An exposed phenylalanine sits on a strand of this target, an RNase H type-1 domain-containing protein from Brassica, and the second helix of a 69-residue minibinder lies across it. Every structure and binding outcome here is a computer prediction, not a measurement.

Target sequence: MLCYVDGAWDAITRNCGTDGIFSGEGSRAYPDPISDSRRFVSSALMAECLAIRSAVMYAASLNIKSLVILSDSQSLVKLLKERGSVPALFGILFDIYHFSLLFDVIFFSYVPCLSNVMADSVAKLALSLLNLTSSNGV

Starting binder: SYGDVKLSKEEAAILMVIYVYNLRYLKEEGSKMSEEDREDMIEDIEIMGIILKGYFSEEEIEEFVEKNL

Backbone model:
Amino acid sequence: MLCYVDGAWDAITRNCGTDGIFSGEGSRAYPDPISDSRRFVSSALMAECLAIRSAVMYAASLNIKSLVILSDSQSLVKLLKERGSVPALFGILFDIYHFSLLFDVIFFSYVPCLSNVMADSVAKLALSLLNLTSSNGV
Amino acid sequence: SYGDVKLSKEEAAILMVIYVYNLRYLKEEGSKMSEEDREDMIEDIEIMGIILKGYFSEEEIEEFVEKNL
């Protein structure tokens, strides 16, 4: 399974079901003040890490054994590849590493940030490649 | 091993395009990156290449890179 977590890339997002991936506000369905929702999503880094956790857990729920996670956060990818931790992300990272044990292979990779225009170009070029390799591009 | 990664044909095609985009980024922006960041990106590109060889011949990969780099 190939999953791009930044949410701007529909083809990869649909492949891992990330259309439903969002911040952790949904995981705390109790009466904390709505104006304080930033405690659950205090940074872009935390939001990205939560999205990766959701993708990993979703793939595990489907009994997927091979997972490729793509992120435009180079610092987060380095942290994940090193199996590192930071205090603000500890619980989220613990879950990622724990669920990662269910896969035969999991690969975290950095991809530079892509605009919606570049994402459309990627989808079109990928379809062109499939047509050439199929030999049935009538 | 990375050669055991299982992708659909559509996912493998998308990964091929990402592979070329990372090569292009490294060529165009690599001199502005720290050495550590460049080495990490090179490693990722190499892993993508290993995965892609399960879906495309080396000739197909080389032709696609040459055409789109």

That phenylalanine is the target's F107. The binder's N-terminal loop runs beside the target's M1 and S66, while its first helix reaches from the target's L2 to the helix carrying L125. Each design is compared with the parent, the best one so far.

The predicted binding call for S1Y with E11L is a large loss. In the parent, S1 only grazes the target's V105, but E11, in helix 1, rests on the target's M1 and L2 and hydrogen bonds to the L2 backbone. Leucine cannot make that bond, which may be why no reliable pose emerges.

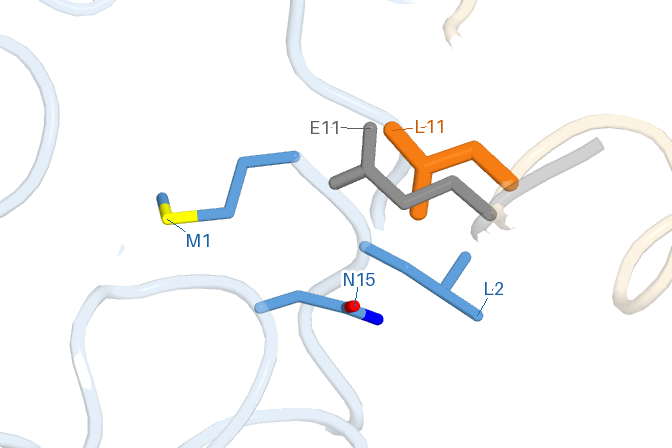
E11L near the target's M1, L2 and N15, with the old side chain gray, the new one orange and target residues blue. In every panel, a dashed line is a polar contact in that particular model; the text goes by what most predictions agree on, which may be fewer bonds.

With K6I and Y25K, the binder may well bind less avidly, the model suggests. Loop position 6 keeps its backbone hydrogen bonds to the target's M1 and S66. In helix 1, lysine hardly reaches the target's P112, where tyrosine packed, so the missing ring is a plausible cause.

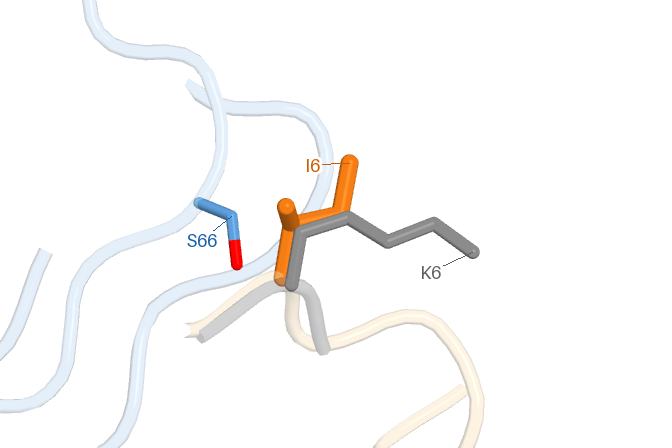
K6I beside the target's S66.

The D4P and E11N variant is expected to lose affinity. Loop position 4 stays peripheral. The shorter asparagine touches the target's L2 and I21 but gives up M1 and the backbone bond, and the binder's D40 loses its salt bridge to the target's K78.

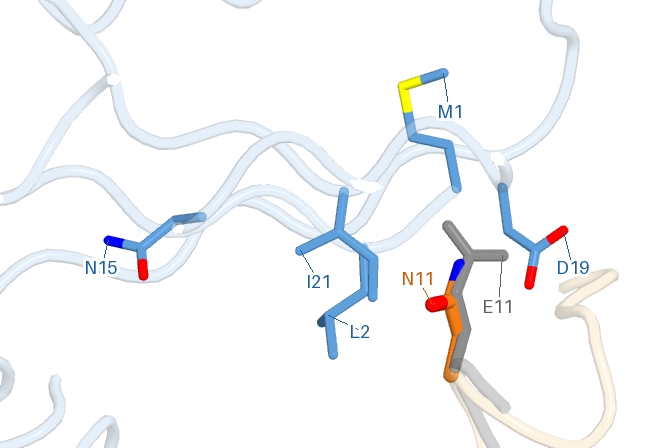
E11N with the target's M1, L2, N15, D19 and I21.

When introduced together, V5W and Y21I severely impair predicted binding. The parent's V5 lies against the target's V105, and Y21 against its V122. No trustworthy pose remains to show whether the bulkier loop residue or the smaller helix residue is responsible.

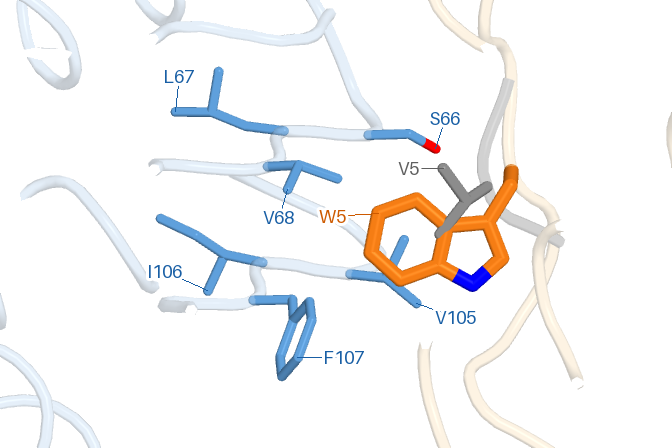
V5W near the target's S66, V68, V105 and F107.

As for L15M with F56W, the modelled binder ends up binding about as well as before. Position 15 trades the target's L2 for V68, while tryptophan only brushes the target's L129, where phenylalanine packed. Hydrophobic contacts are reshuffled, and the parent stays.

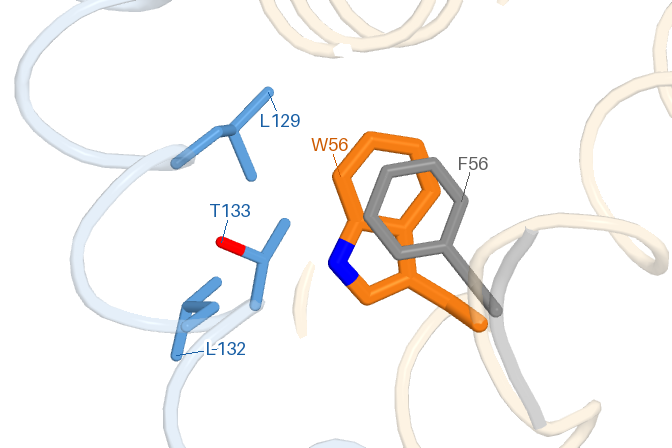
F56W with the target's L129, L132 and T133.

Next come V17N and D37E, and the computed outcome is a decline. Valine in helix 1 packs against the target's V122, L125 and A126; in a shifted pose, asparagine leans on K124 instead. E37, in helix 2, stays on the target's Q74 and adds a backbone hydrogen bond, apparently too little compensation.

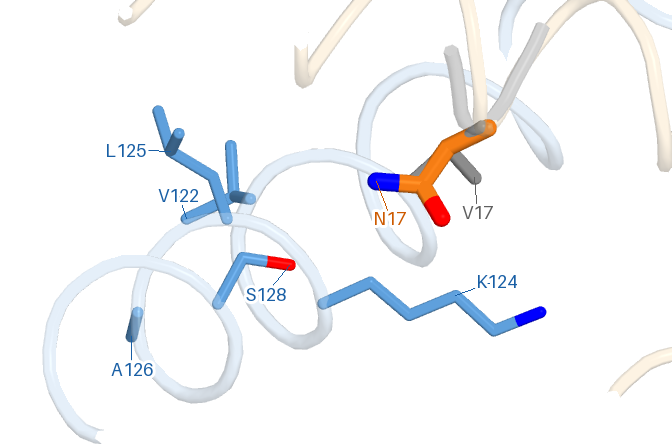
V17N near the target's V122, K124, L125 and A126.

For E10R with V17N, the predicted call is a gain, and this becomes the parent. The pose shifts, with position 10 moving from the target's L130 to L125. Now N17 hydrogen bonds to the target's D120, S121 and K124, and the binder's I14 picks up the target's M118 and S121. Arginine's long stem may help seat the helix where the amide finds partners, though neither mutation is tested alone.

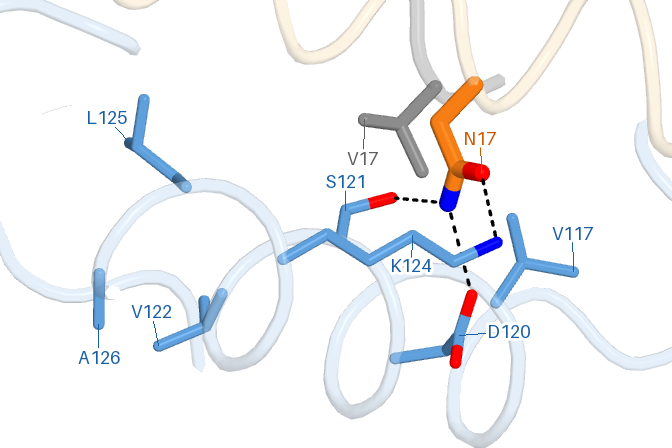
V17N with the target's D120, S121, K124 and their neighbours.

With E43K and I47L in helix 2, the binder is predicted to bind far less avidly. Position 47 comes off the target's F107, as does the binder's D44. Position 43 loses its faint contact with the target's K81, which a lysine might repel. Either shape or charge could be lifting the helix.

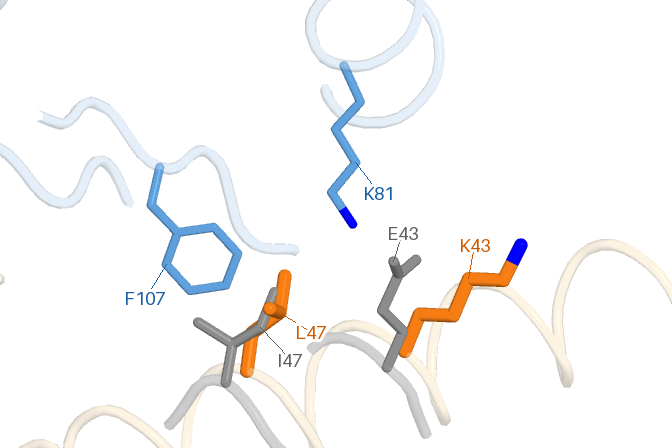
I47L and E43K with the target's K81 and F107.

The E11L and M41R variant is expected to lose much of its affinity, and has no dependable pose. Leucine again removes the group that bonds to the target's L2 backbone, while arginine puts a charge where M41, in helix 2, covered the target's Y110 and P112.

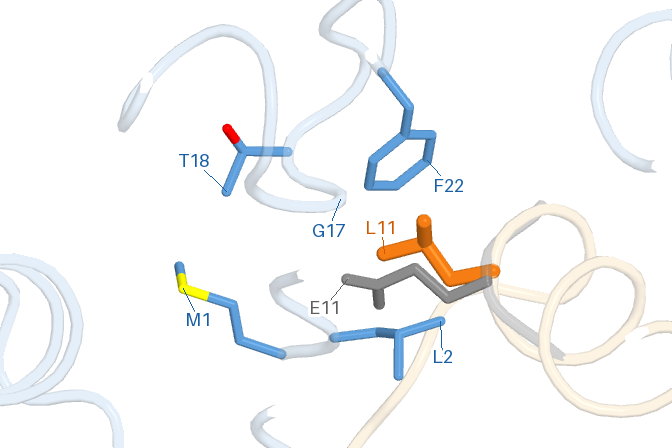
E11L, laid onto the parent's pose, near the target's M1, L2, G17 and F22.

Introducing E11V and E60M impairs modelled binding. Valine touches the target's L2 and S23 but loses M1, G17 and the backbone bond. M60, in helix 3, gains the target's L132, which seemingly cannot offset the lost anchor.

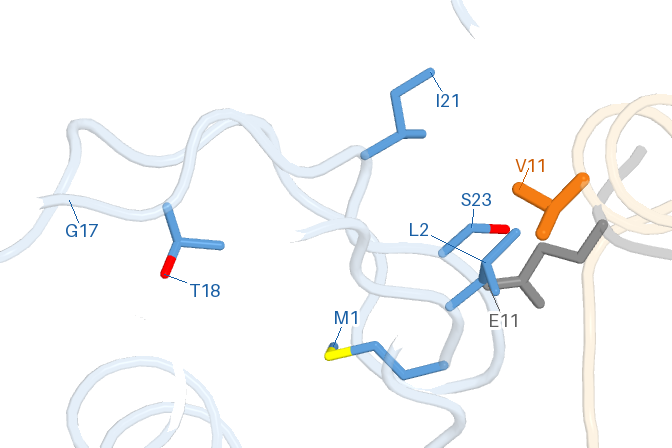
E11V with the target's M1, L2, G17 and S23.

As for R10W with D44E, the binder ends up binding far worse in the prediction, with no credible pose. R10 had rested on the target's L125. D44, in helix 2, had a salt bridge to the target's K81, a hydrogen bond to S109 and packing against F107. Glutamate keeps the charge but may be too long, though the tryptophan could also be at fault.

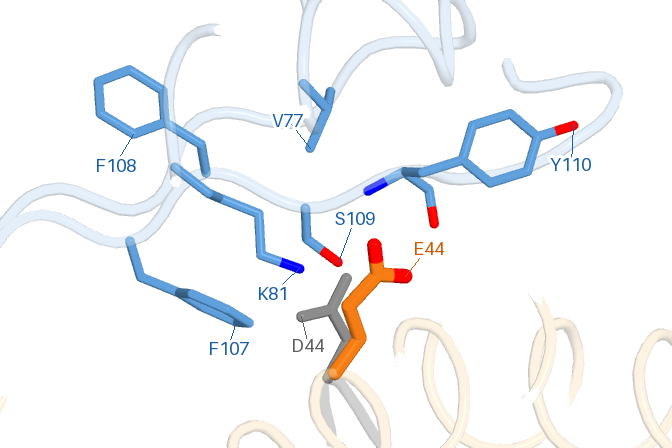
D44E, laid onto the parent's pose, near the target's K81, F107 and S109.

The binder then receives N17L and D44V, and the computed outcome is a steep decline. No pose is convincing. Both mutations put hydrocarbon where polar groups bonded, to the target's D120, S121 and K124 in one case and its K81 and S109 in the other.

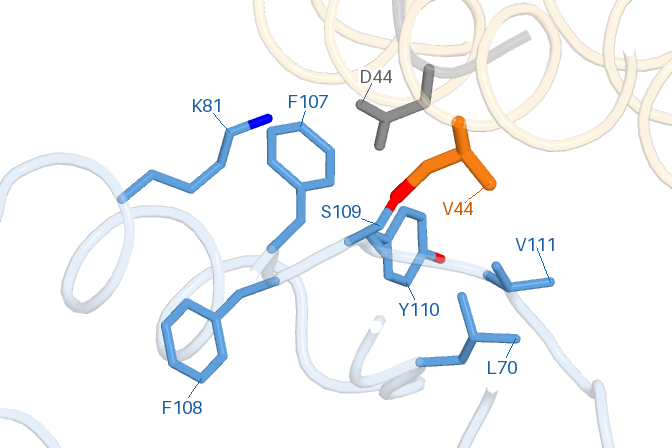
D44V near the target's K81, F107, S109 and Y110.

The predicted call for L7R with E11A is a large loss, without a settled pose. L7, in the loop, only skims the target's M1 and L2 in the parent. Alanine removes most of E11's packing surface along with its hydrogen-bonding group, the likelier problem given the other replacements there.

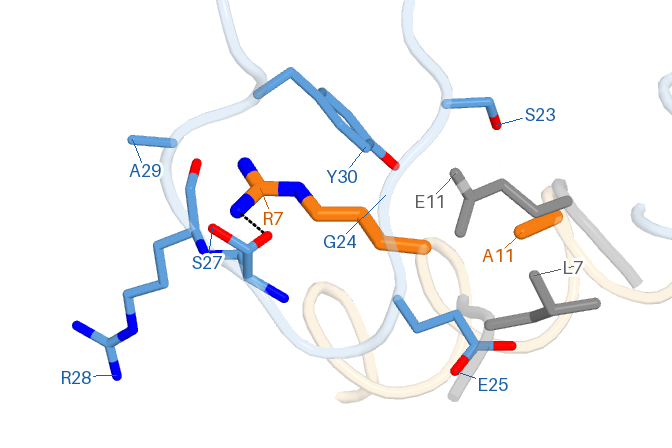
E11A and L7R with the target's S23, E25, R28 and nearby residues.

With E36Q and D44W, the binder may well bind far less avidly, as the model finds no reliable pose. Glutamine removes helix 2's salt bridge to the target's K78, though also a like-charge encounter with its E82. Tryptophan cannot pair with the target's K81 as aspartate does, and may crowd the strand.

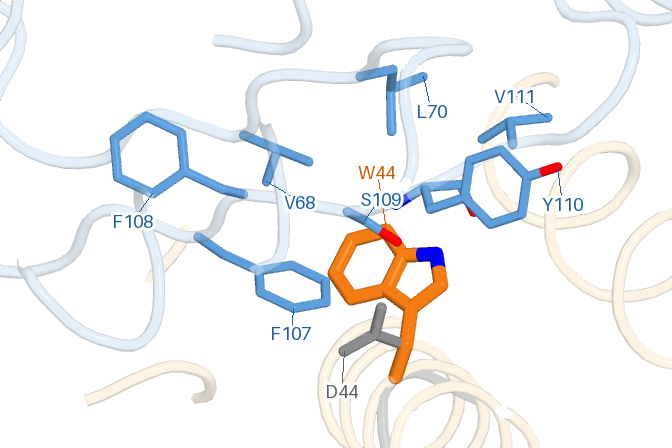
D44W, laid onto the parent's pose, near the target's F107, S109 and Y110.

The K9E and N22L variant is expected to gain affinity, and becomes the parent. Position 9, in helix 1, has no lasting target contact either way. Leucine swaps asparagine's hydrogen bond to the target's Y110 backbone for packing on V111, and the binder's M48 reaches the target's F107. N17 loses its hydrogen bonds, so better hydrophobic packing may explain the gain, though K9E could contribute.

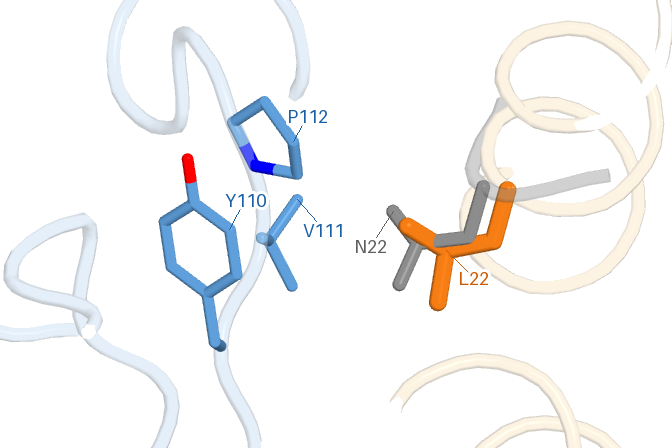
N22L with the target's Y110, V111 and P112.

Introduced together, K6Y and L22F have little effect on predicted binding, so neither is kept. Position 6 retains its backbone bonds. Phenylalanine covers the target's V111 as leucine does, but the binder's I18 loses that contact, so the extra bulk seems to buy nothing.

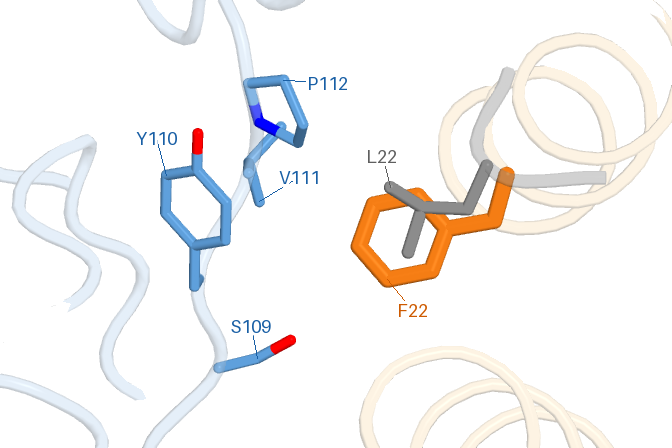
L22F with the target's S109, Y110, V111 and P112.

As for S1N with Y21R, modelled binding ends up about as before. N1 settles on the target's V105. Arginine keeps the target's V117 but exchanges V111, P112 and a backbone bond for a salt bridge to D120, while the binder's N17 regains its hydrogen bonds. The trade looks even, and the parent stays.

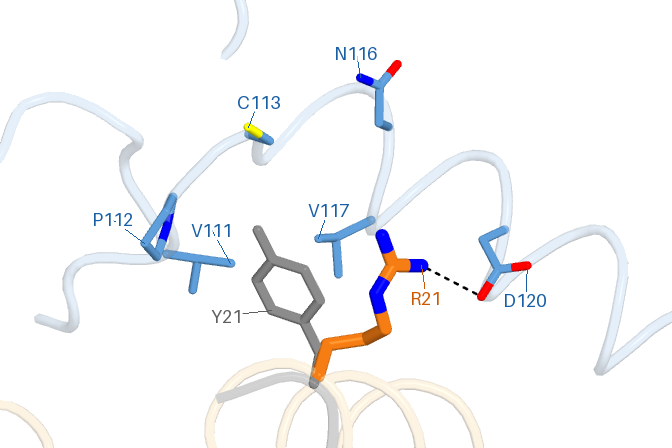
Y21R with the target's V111, P112, V117 and D120.

Another design makes K6R and D40L, and the computed outcome is essentially no change. The backbone bonds at position 6 persist. L40, in helix 2, packs against the target's K78, where aspartate only grazed K81, but the binder's D37 loses its bond to the target's Q74. Neither mutation is carried forward.

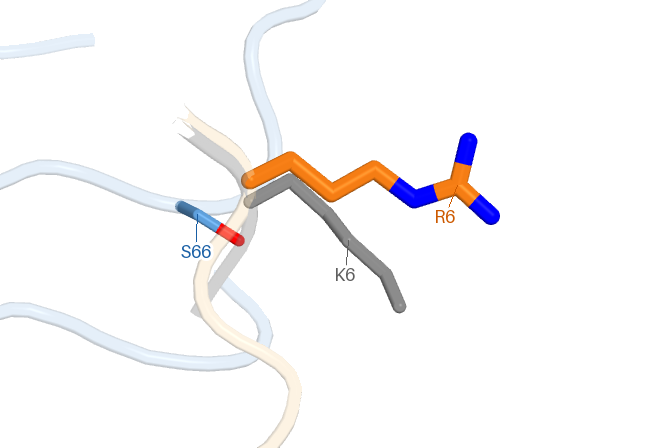
K6R beside the target's S66.

The predicted call for S1N with I47T is about even, leaving the parent in place. Position 1 stays marginal, and threonine packs on the target's F107 as isoleucine does. Both are beta-branched, which may matter here, although the earlier leucine came with E43K.

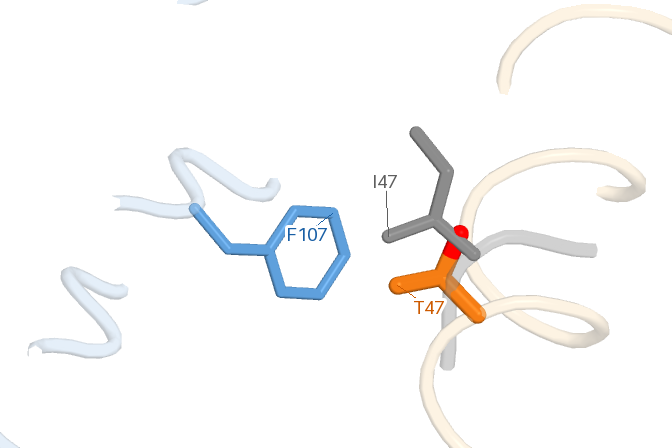
I47T against the target's F107.

The best design carries K9E, E10R, V17N and N22L. It is predicted to bind far better than the start, with a confidently modelled interface.

Final binder: SYGDVKLSEREAAILMNIYVYLLRYLKEEGSKMSEEDREDMIEDIEIMGIILKGYFSEEEIEEFVEKNL

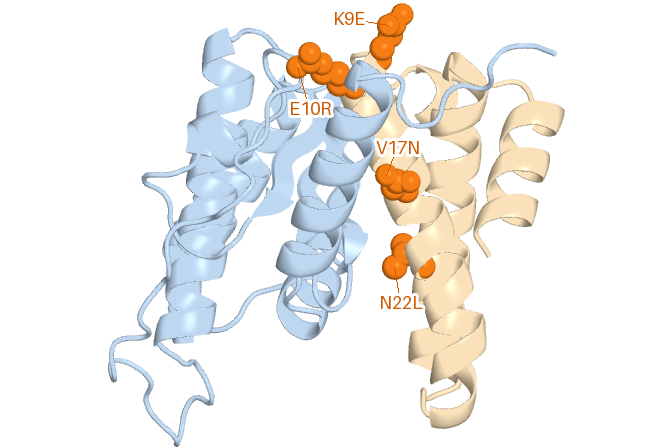
The final complex, with the target pale blue, the binder pale orange and the mutated side chains as orange spheres.

The predictions favor keeping E11, bonded to the target's L2 backbone, and D44, set between the target's K81 and S109. Every design replacing either fares worse, although each carries a second mutation. Around these anchors, they favor covering the target's F107 with the binder's Y2, I47 and M48, with threonine tolerated at 47. The target's Y110 to P112 stretch suits hydrophobic or aromatic side chains at binder positions 18, 21, 22, 25 and 41, though arginine is tolerated at 21. Along the target's S121 and L125, the favored arrangement is I14 flanked by R10 and N17, the last two taken as a pair.

Binder position 6 bonds through its backbone and accepts tyrosine or arginine. The predictions argue against hydrophobic or shortened replacements at 11, anything longer or nonpolar at 44 and, more tentatively, positive charge at 25, 41 or 43.